# Recognition of RPABC3 by a minibinder

The target is Chlamydomonadales RPABC3, a subunit shared by DNA-directed RNA polymerases I, II and III: MARSQPILFEDVFDVVDKDPDGKKFDSVSRFVCHSDLYEMDLHIDLNTELFPLQRNDKFSLVLAWTLNLDATPGSEKYDAEFPAISGRRTLMDNYDYVMYGKVFKYKDNNMKVEVYISFGGLLMKLAGDPAKLEPIEVDSNVYLLLKKL

The starting minibinder has 76 residues: MKIYEIEMYNNLEPISEEEFEEISKKYKIISESKIYSNGNYVHIKLLESEEYVYLGIEGKDKNYGSGKFKKEDVEF

Predicted starting complex, target first:
């Protein structure tokens, strides 16, 4: 059943620019990224000590509604999903950097959509083809999973 | 919940870890999350006072950055 898959969006991005408006934190940067495959544009705030990135680097990005591989809802609390403690395999097993956030804005401009997500104050904007972004709903909670390639 | 736009860092003023800790005792957390990376958790916290929004990013024994910006109305 396609709707019972945990993954809402998956793409590979190239870093186009780092901190285009100047750096404000030592350990957090804003990145401008682009995906040639799906022609997606991404602006994203990341902790660069935990996930080092430079211009021209490439990374995989996943948005998922659950970390459970069988596409079931998670526990009542986010922190109860510690794979190493429970011994349970999750989507996190294949990624280097994970954040949990909330989709708070969706702009539809006919041929393009923009999806905005906040991870406790770190922000993400994902823009592109409505068909690829349609599974991502306003007010939903999502996991962001990143892997450097 | 009030949401702050992508321009947040353009207006961000760095503050010390000590100031963030003092503010966190006084004001309400309006958003929070965690970063999981390589077996470590790092906390992201957004707090709100009357004039400012405060962002703090803290690990077990390390501060990854703290800052503030003036509150502005944001339309959605």
């Amino acid at each position: 059943m396609a709707r019972s898959q945990p993954i809402l969006f998956e793409d590979v991005f190239d870093v186009v620019d780092k901190d285009p408006d100047g750096k404000k934190f030592d350990s957090v940067s804003r990145f401008v990224c682009h995906s040639d495959l799906y022609e997606m544009d991404l602006h994203i705030d990341l902790n660069t000590e935990l996930f080092p990135l430079q211009r021209n680097d490439k990374f995989s990005l996943v948005l998922a509604w659950t970390l459970n591989l069988d596409a079931t809802p998670g526990s009542e609390k986010y922190d109860a999903e510690f794979p190493a403690i429970s011994g349970r395999r999750t989507l996190m097993d294949n990624y280097d950097y994970v954040m949990y956030g909330k989709v708070f804005k969706y702009k539809d401009n006919n041929m393009k959509v923009e999806v905005y997500i906040s991870f406790g104050g770190l922000l993400m904007k994902l823009a592109g083809d409505p068909a690829k972004l349609e599974p991502i709903e306003v007010d939903s909670n999502v996991y962001l999973l990143l892997k450097k390639l | 919940m009030k949401i702050y736009e992508i321009e947040m860092y353009n207006n961000l003023e760095p503050i010390s870890e000590e100031e963030f800790e003092e503010i966190s005792k006084k004001y309400k957390i309006i958003s929070e999350s965690k970063i999981y990376s390589n077996g470590n958790y790092v906390h992201i916290k957004l707090l709100e006072s009357e004039e400012y929004v405060y962002l703090g990013i803290e690990g077990k024994d390390k501060n990854y950055g703290s800052g503030k910006f003036k509150k502005e109305d944001v339309e959605f």

The site centers on the target strand Asp96 to Tyr100, which pairs with the binder's first strand. Around it lie the target's nonpolar Phe25, Leu50 and Leu122, its Gly120–Gly121 turn, and its charged Arg30, Glu49 and Lys105.

None of these binders was made or assayed; all structures and outcomes are computed. Each step is compared with the parent sequence, the best design so far.

## Step 1: p.Ile35Lys

The mutation p.Ile35Lys is predicted to diminish binding severely. On the binder's first strand, Ile35 rests against target Asn47, Leu50, Tyr97 and Met99; with lysine, no reliable binding arrangement emerges. Burying a charge in this largely nonpolar patch is the likely cost.

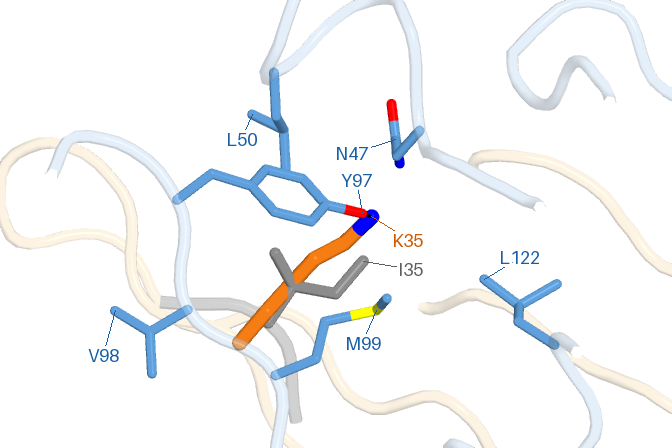
The site of p.Ile35Lys, with the old side chain gray, the new one orange, and target residues including Leu50, Tyr97 and Met99 blue. These views use one predicted model apiece and draw its polar contacts as dashes; the discussion ignores those that don't recur across predictions.

## Step 2: p.Ile3Leu + p.Lys45Glu + p.Leu55Tyr

With p.Ile3Leu + p.Lys45Glu + p.Leu55Tyr, predicted affinity is lower. Binder residue 3, in the helix, moves from target Phe104 to Gly120, while residue 45 loses a marginal contact. On the third strand, binder Tyr55 keeps target Phe25 but loses Gly121. Its larger ring may fit poorly beside the turn, although no single mutation can be blamed.

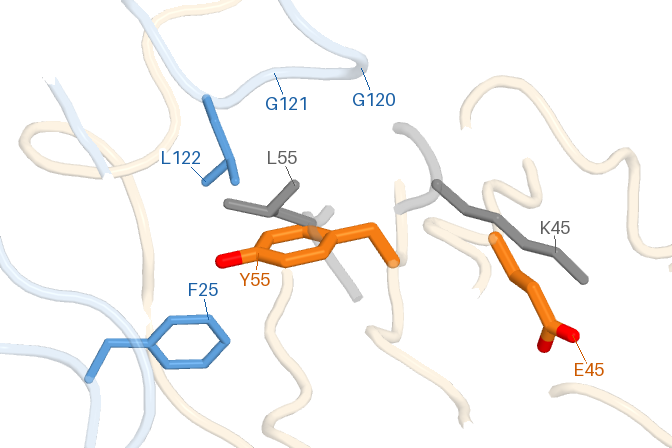
Mutations p.Leu55Tyr + p.Lys45Glu with target Phe25, Gly120, Gly121 and Leu122.

## Step 3: p.Lys34Gln + p.Ile35Asn + p.Leu46Ile

The modelled interface deteriorates sharply under p.Lys34Gln + p.Ile35Asn + p.Leu46Ile. The binder shifts, and its Gln34 gains hydrogen bonds to the backbone of target Tyr78 and Tyr100. However, binder Asn35 retains only target Met99, and Ile46 leaves the turn. A second polar replacement at position 35 plausibly contributes.

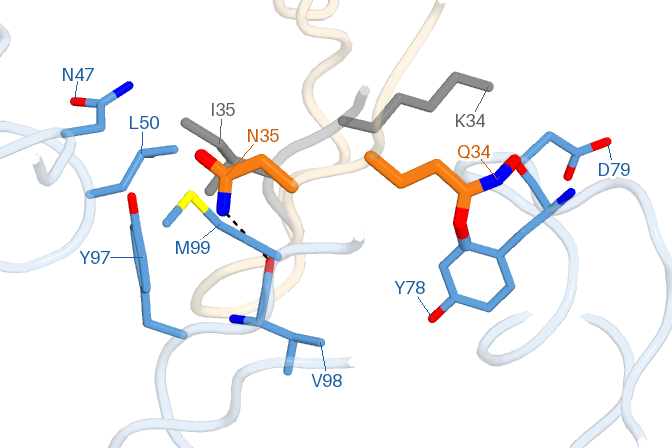
Mutations p.Lys34Gln + p.Ile35Asn with target residues including Leu50, Tyr78 and Met99.

## Step 4: p.Ile30Val

After p.Ile30Val, predicted affinity is essentially unchanged. Neither side chain at this first-strand position contacts the target consistently, so the missing methyl group probably matters little. The parent sequence is retained.

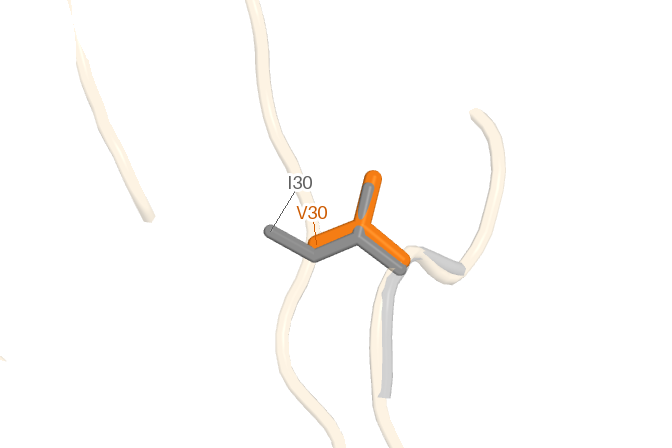
The site of p.Ile30Val, with no target residue near enough to draw.

## Step 5: p.Tyr64His

The mutation p.Tyr64His leaves predicted binding about level and is not kept. On the binder's fourth strand, Tyr64 lies against target Ser27, Asn47 and Glu49. Histidine preserves a backbone hydrogen bond to target Ser27 and trades packing on Asn47 for a hydrogen bond, apparently an even exchange.

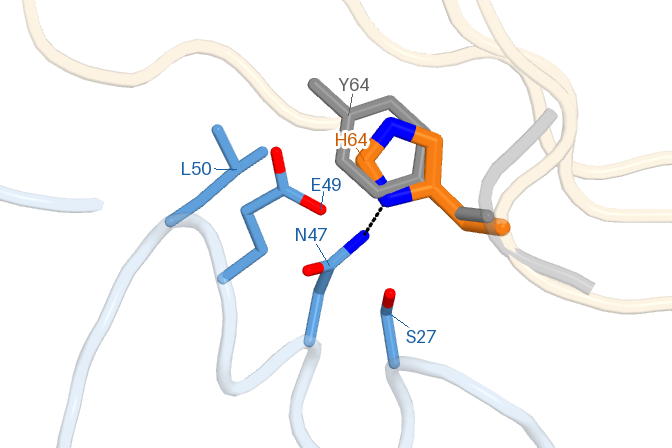
Mutation p.Tyr64His beside target Ser27, Asn47, Glu49 and Leu50.

## Step 6: p.Ser37Asp

Predicted affinity is lower with p.Ser37Asp. On the first strand, binder Ser37 hydrogen-bonds to the backbone of target Leu50 and Asp96. Aspartate still touches target Leu50 but loses both bonds, probably because a carboxylate cannot donate a hydrogen bond as a hydroxyl can.

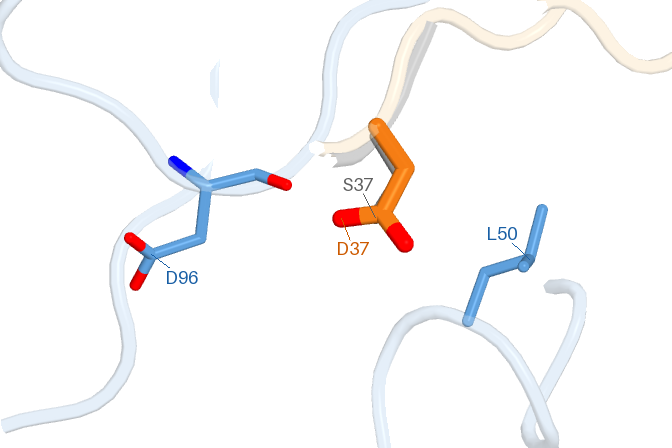
Mutation p.Ser37Asp beside target Leu50 and Asp96.

## Step 7: p.Ile6Thr + p.Tyr9Lys + p.Leu46Ile

Together, p.Ile6Thr + p.Tyr9Lys + p.Leu46Ile are predicted to diminish binding. In the binder's helix, residue 6 loses its backbone hydrogen bond to target Arg30, and residue 9 gives up target Lys24, Phe25, Val28, Arg30 and Asp45. Binder residue 46 slides from target Gly121 to Gly120. Lysine may be repelled by its basic neighbors, but the three effects cannot be separated.

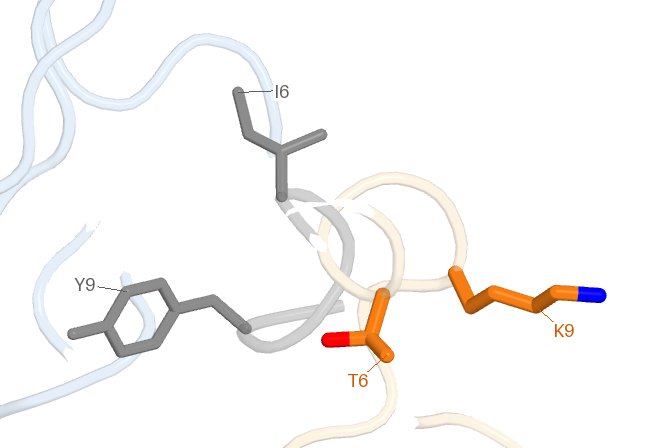
Mutations p.Tyr9Lys + p.Ile6Thr, with the old binder overlaid on the new pose and no target residue near enough to draw.

## Step 8: p.Leu46His

With p.Leu46His, the modelled interface deteriorates. On the binder's second strand, Leu46 covers target Gly121; histidine instead meets Gly120 and hydrogen-bonds to its backbone. Glycines expose a flat stretch of main chain, and the new bond seems a poor substitute for leucine's fit against it.

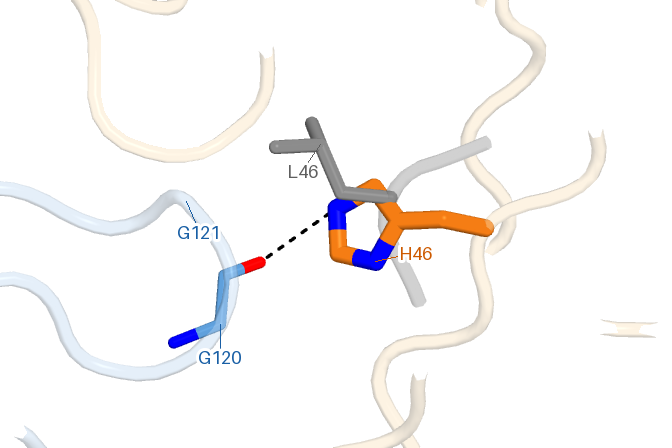
Mutation p.Leu46His at target Gly120 and Gly121.

## Step 9: p.Glu32Asp + p.Lys45Arg + p.Tyr64Lys

The combination p.Glu32Asp + p.Lys45Arg + p.Tyr64Lys has lower predicted affinity. Binder residues 32 and 45 make little contact before or after. Binder Lys64 exchanges the ring's packing for a salt bridge to target Glu49, while contacts with target Phe119, Gly120 and Gly121 are lost elsewhere. These losses may outweigh the ion pair, though their source is unclear.

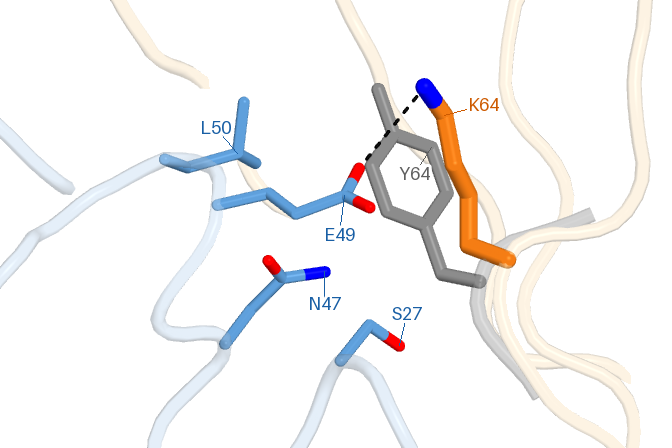
Mutation p.Tyr64Lys with target Ser27, Asn47, Glu49 and Leu50.

## Step 10: p.Ile6Gln + p.Ser33Ile + p.Tyr64Gln

Predicted affinity is far lower for p.Ile6Gln + p.Ser33Ile + p.Tyr64Gln. Binder Gln6 loses the backbone bond to target Arg30, while binder Gln64 gains a hydrogen bond to target Asn47. On the first strand, isoleucine lacks the hydroxyl that links binder Ser33 to the backbone of target Tyr100. Its bulk may also displace binder Ser31 and Leu46, which both leave the turn, but its role is not isolated.

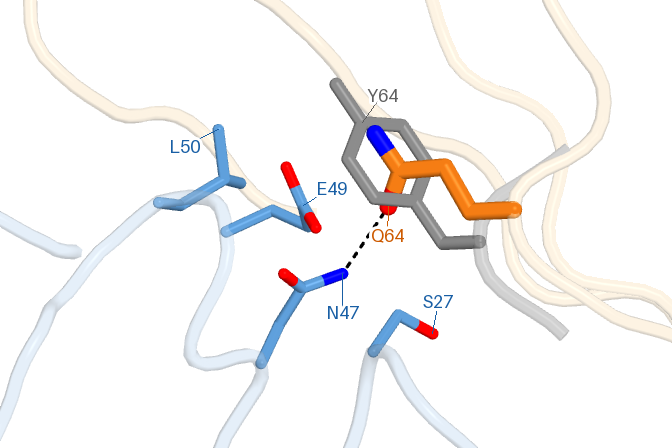
Mutation p.Tyr64Gln with target Ser27, Asn47, Glu49 and Leu50.

## Step 11: p.Ile3Leu

Alone, p.Ile3Leu makes little difference to predicted binding and is set aside. Binder residue 3 loses its contact with target Phe104, which therefore seems dispensable. The decline in step 2 probably involves the other two mutations.

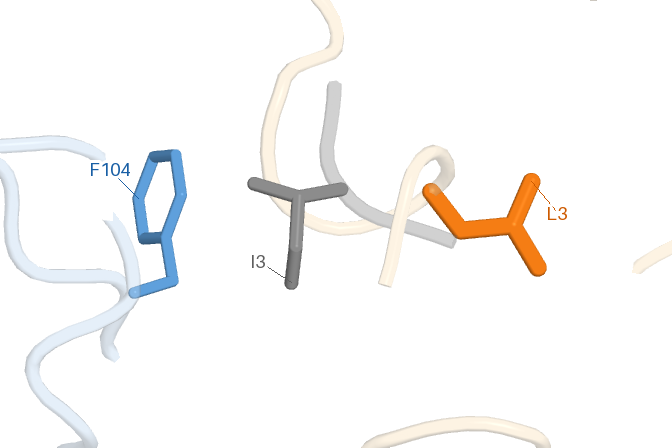
Mutation p.Ile3Leu near target Phe104.

## Step 12: p.Ser31Asp + p.Ile44Val + p.Ser66Phe

The set p.Ser31Asp + p.Ile44Val + p.Ser66Phe is predicted to boost binding, and all three enter the parent sequence. Where binder Ser31 simply rests on target Gly120, aspartate adds hydrogen bonds to target Ser118 and the backbone of Gly120 and Gly121. Binder Val44 keeps the second strand's contacts with target Gly120 and Leu122, and binder Phe66, like serine, only grazes target Phe25. A carboxylate accepting bonds from a hydroxyl and backbone amides is an attractive explanation, although it is not tested alone.

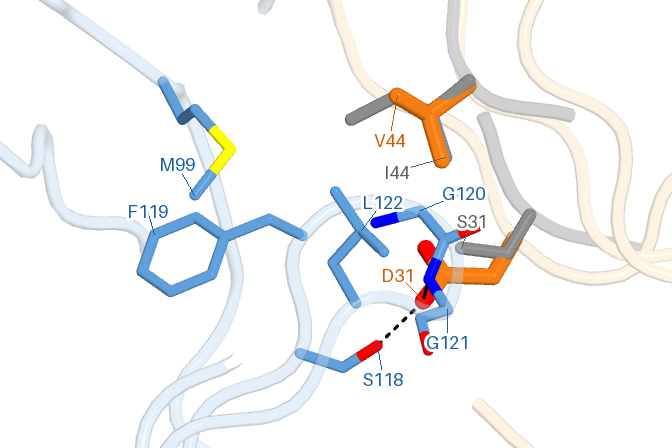
Mutations p.Ile44Val + p.Ser31Asp with target Met99 and Ser118 through Leu122.

## Step 13: p.Ile6Val + p.Asp31Leu + p.Leu46Asp

Under p.Ile6Val + p.Asp31Leu + p.Leu46Asp, the modelled interface deteriorates drastically, and the binder cannot be placed reliably. Its Leu31 cannot reproduce aspartate's hydrogen bonds, and its Asp46 puts a charge where leucine covers target Gly121. Either could be costly, as could shortening binder Ile6, which touches target Arg30 and His43 in the parent sequence.

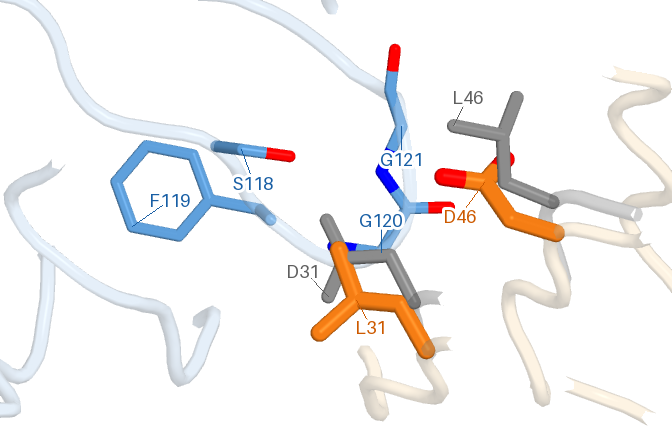
Mutations p.Asp31Leu + p.Leu46Asp with target Ser118 through Gly121.

## Step 14: p.Leu12Thr

Predicted affinity holds steady with p.Leu12Thr, which is not adopted. In a binder loop, Leu12 touches target Lys24 and Phe25. The smaller threonine keeps only the latter contact, which appears sufficient.

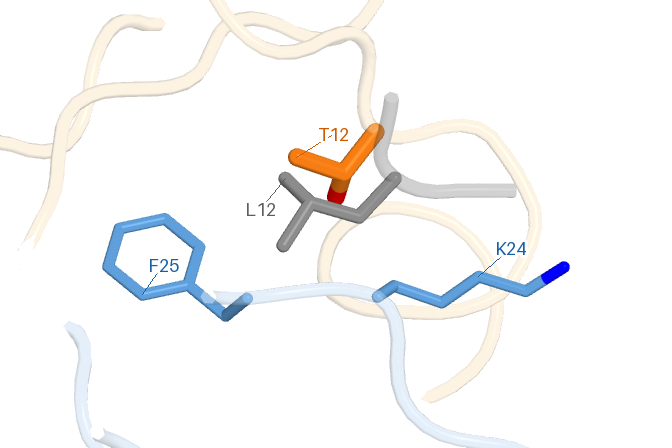
Mutation p.Leu12Thr beside target Lys24 and Phe25.

## Step 15: p.Tyr64Thr

The mutation p.Tyr64Thr is predicted to be roughly neutral, so the parent sequence stands. Threonine gives up the ring's contacts and merely brushes target Ser27. Binder Asn63 now reaches target Asn47 and Glu49, perhaps compensating.

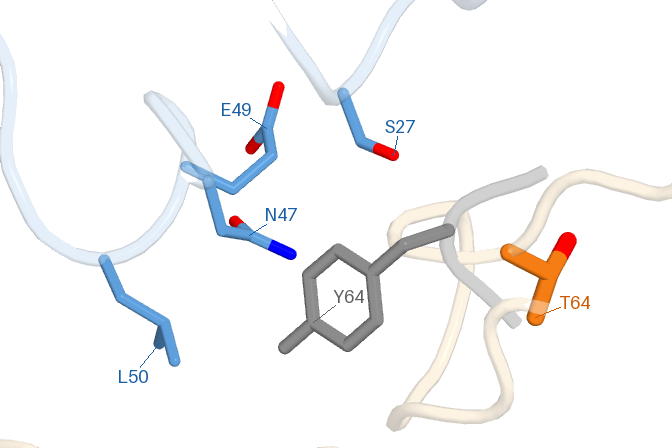
Mutation p.Tyr64Thr with target Ser27, Asn47, Glu49 and Leu50.

## Step 16: p.Tyr9Glu

With p.Tyr9Glu, the modelled interface improves, and the mutation is kept. In the parent sequence, binder Tyr9 contacts only target Arg30, which glutamate scarcely reaches. The backbone bond to that arginine passes from binder Ile6 to Met8, and binder Glu7 meets target Leu123, though close to the like-charged Asp45. Binder Asp31 also loses its bond to target Gly120. These mixed changes do not clearly explain the gain, although negative charge may suit the region around target Lys24 and Arg30.

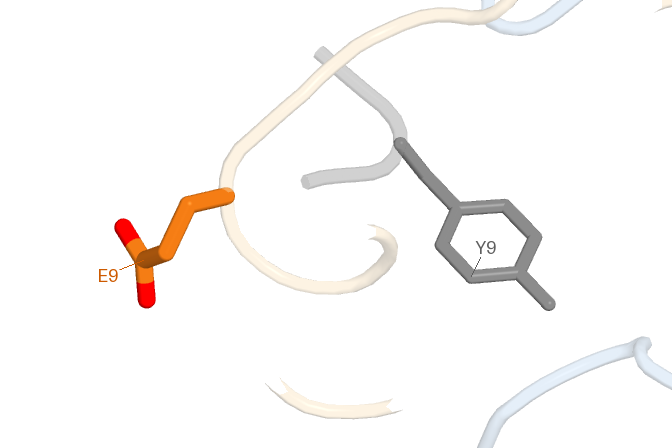
Mutation p.Tyr9Glu, with the old binder overlaid on the new pose and no target residue near enough to draw.

## The resulting design

The best design carries p.Tyr9Glu + p.Ser31Asp + p.Ile44Val + p.Ser66Phe. Its interface is modelled with confidence, and its predicted affinity is far higher than at the start.

Its sequence is: MKIYEIEMENNLEPISEEEFEEISKKYKIIDESKIYSNGNYVHVKLLESEEYVYLGIEGKDKNYGFGKFKKEDVEF

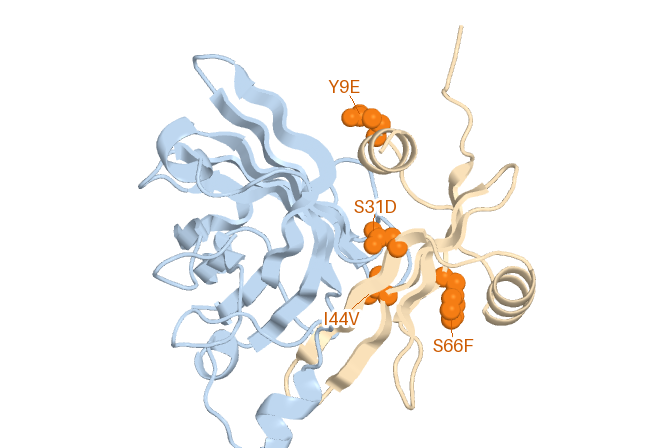
The final complex, with the target pale blue, the binder pale orange, and side chains that differ from the start as orange spheres.

## What the target wants from a binder

The predictions favor a binder strand paired through Tyr36 with target Val98, with nonpolar Ile35 against target Leu50, Tyr97 and Met99. Small hydroxyl side chains at binder position 37, and probably 33, suit the neighboring target backbone. Around the glycine turn, they favor binder Leu46 and, on evidence from combined mutations, Asp31 with aliphatic residues at 44 and 55. Glutamate is preferred to tyrosine at binder position 9.

Binder positions 3, 12, 30 and 64 tolerate the single replacements tried. The predictions disfavor lysine, and probably other polar residues, at 35, aspartate at 37 and histidine at 46. They also suggest that an extra hydrogen bond or salt bridge does not repay lost packing along the target's strand and turn.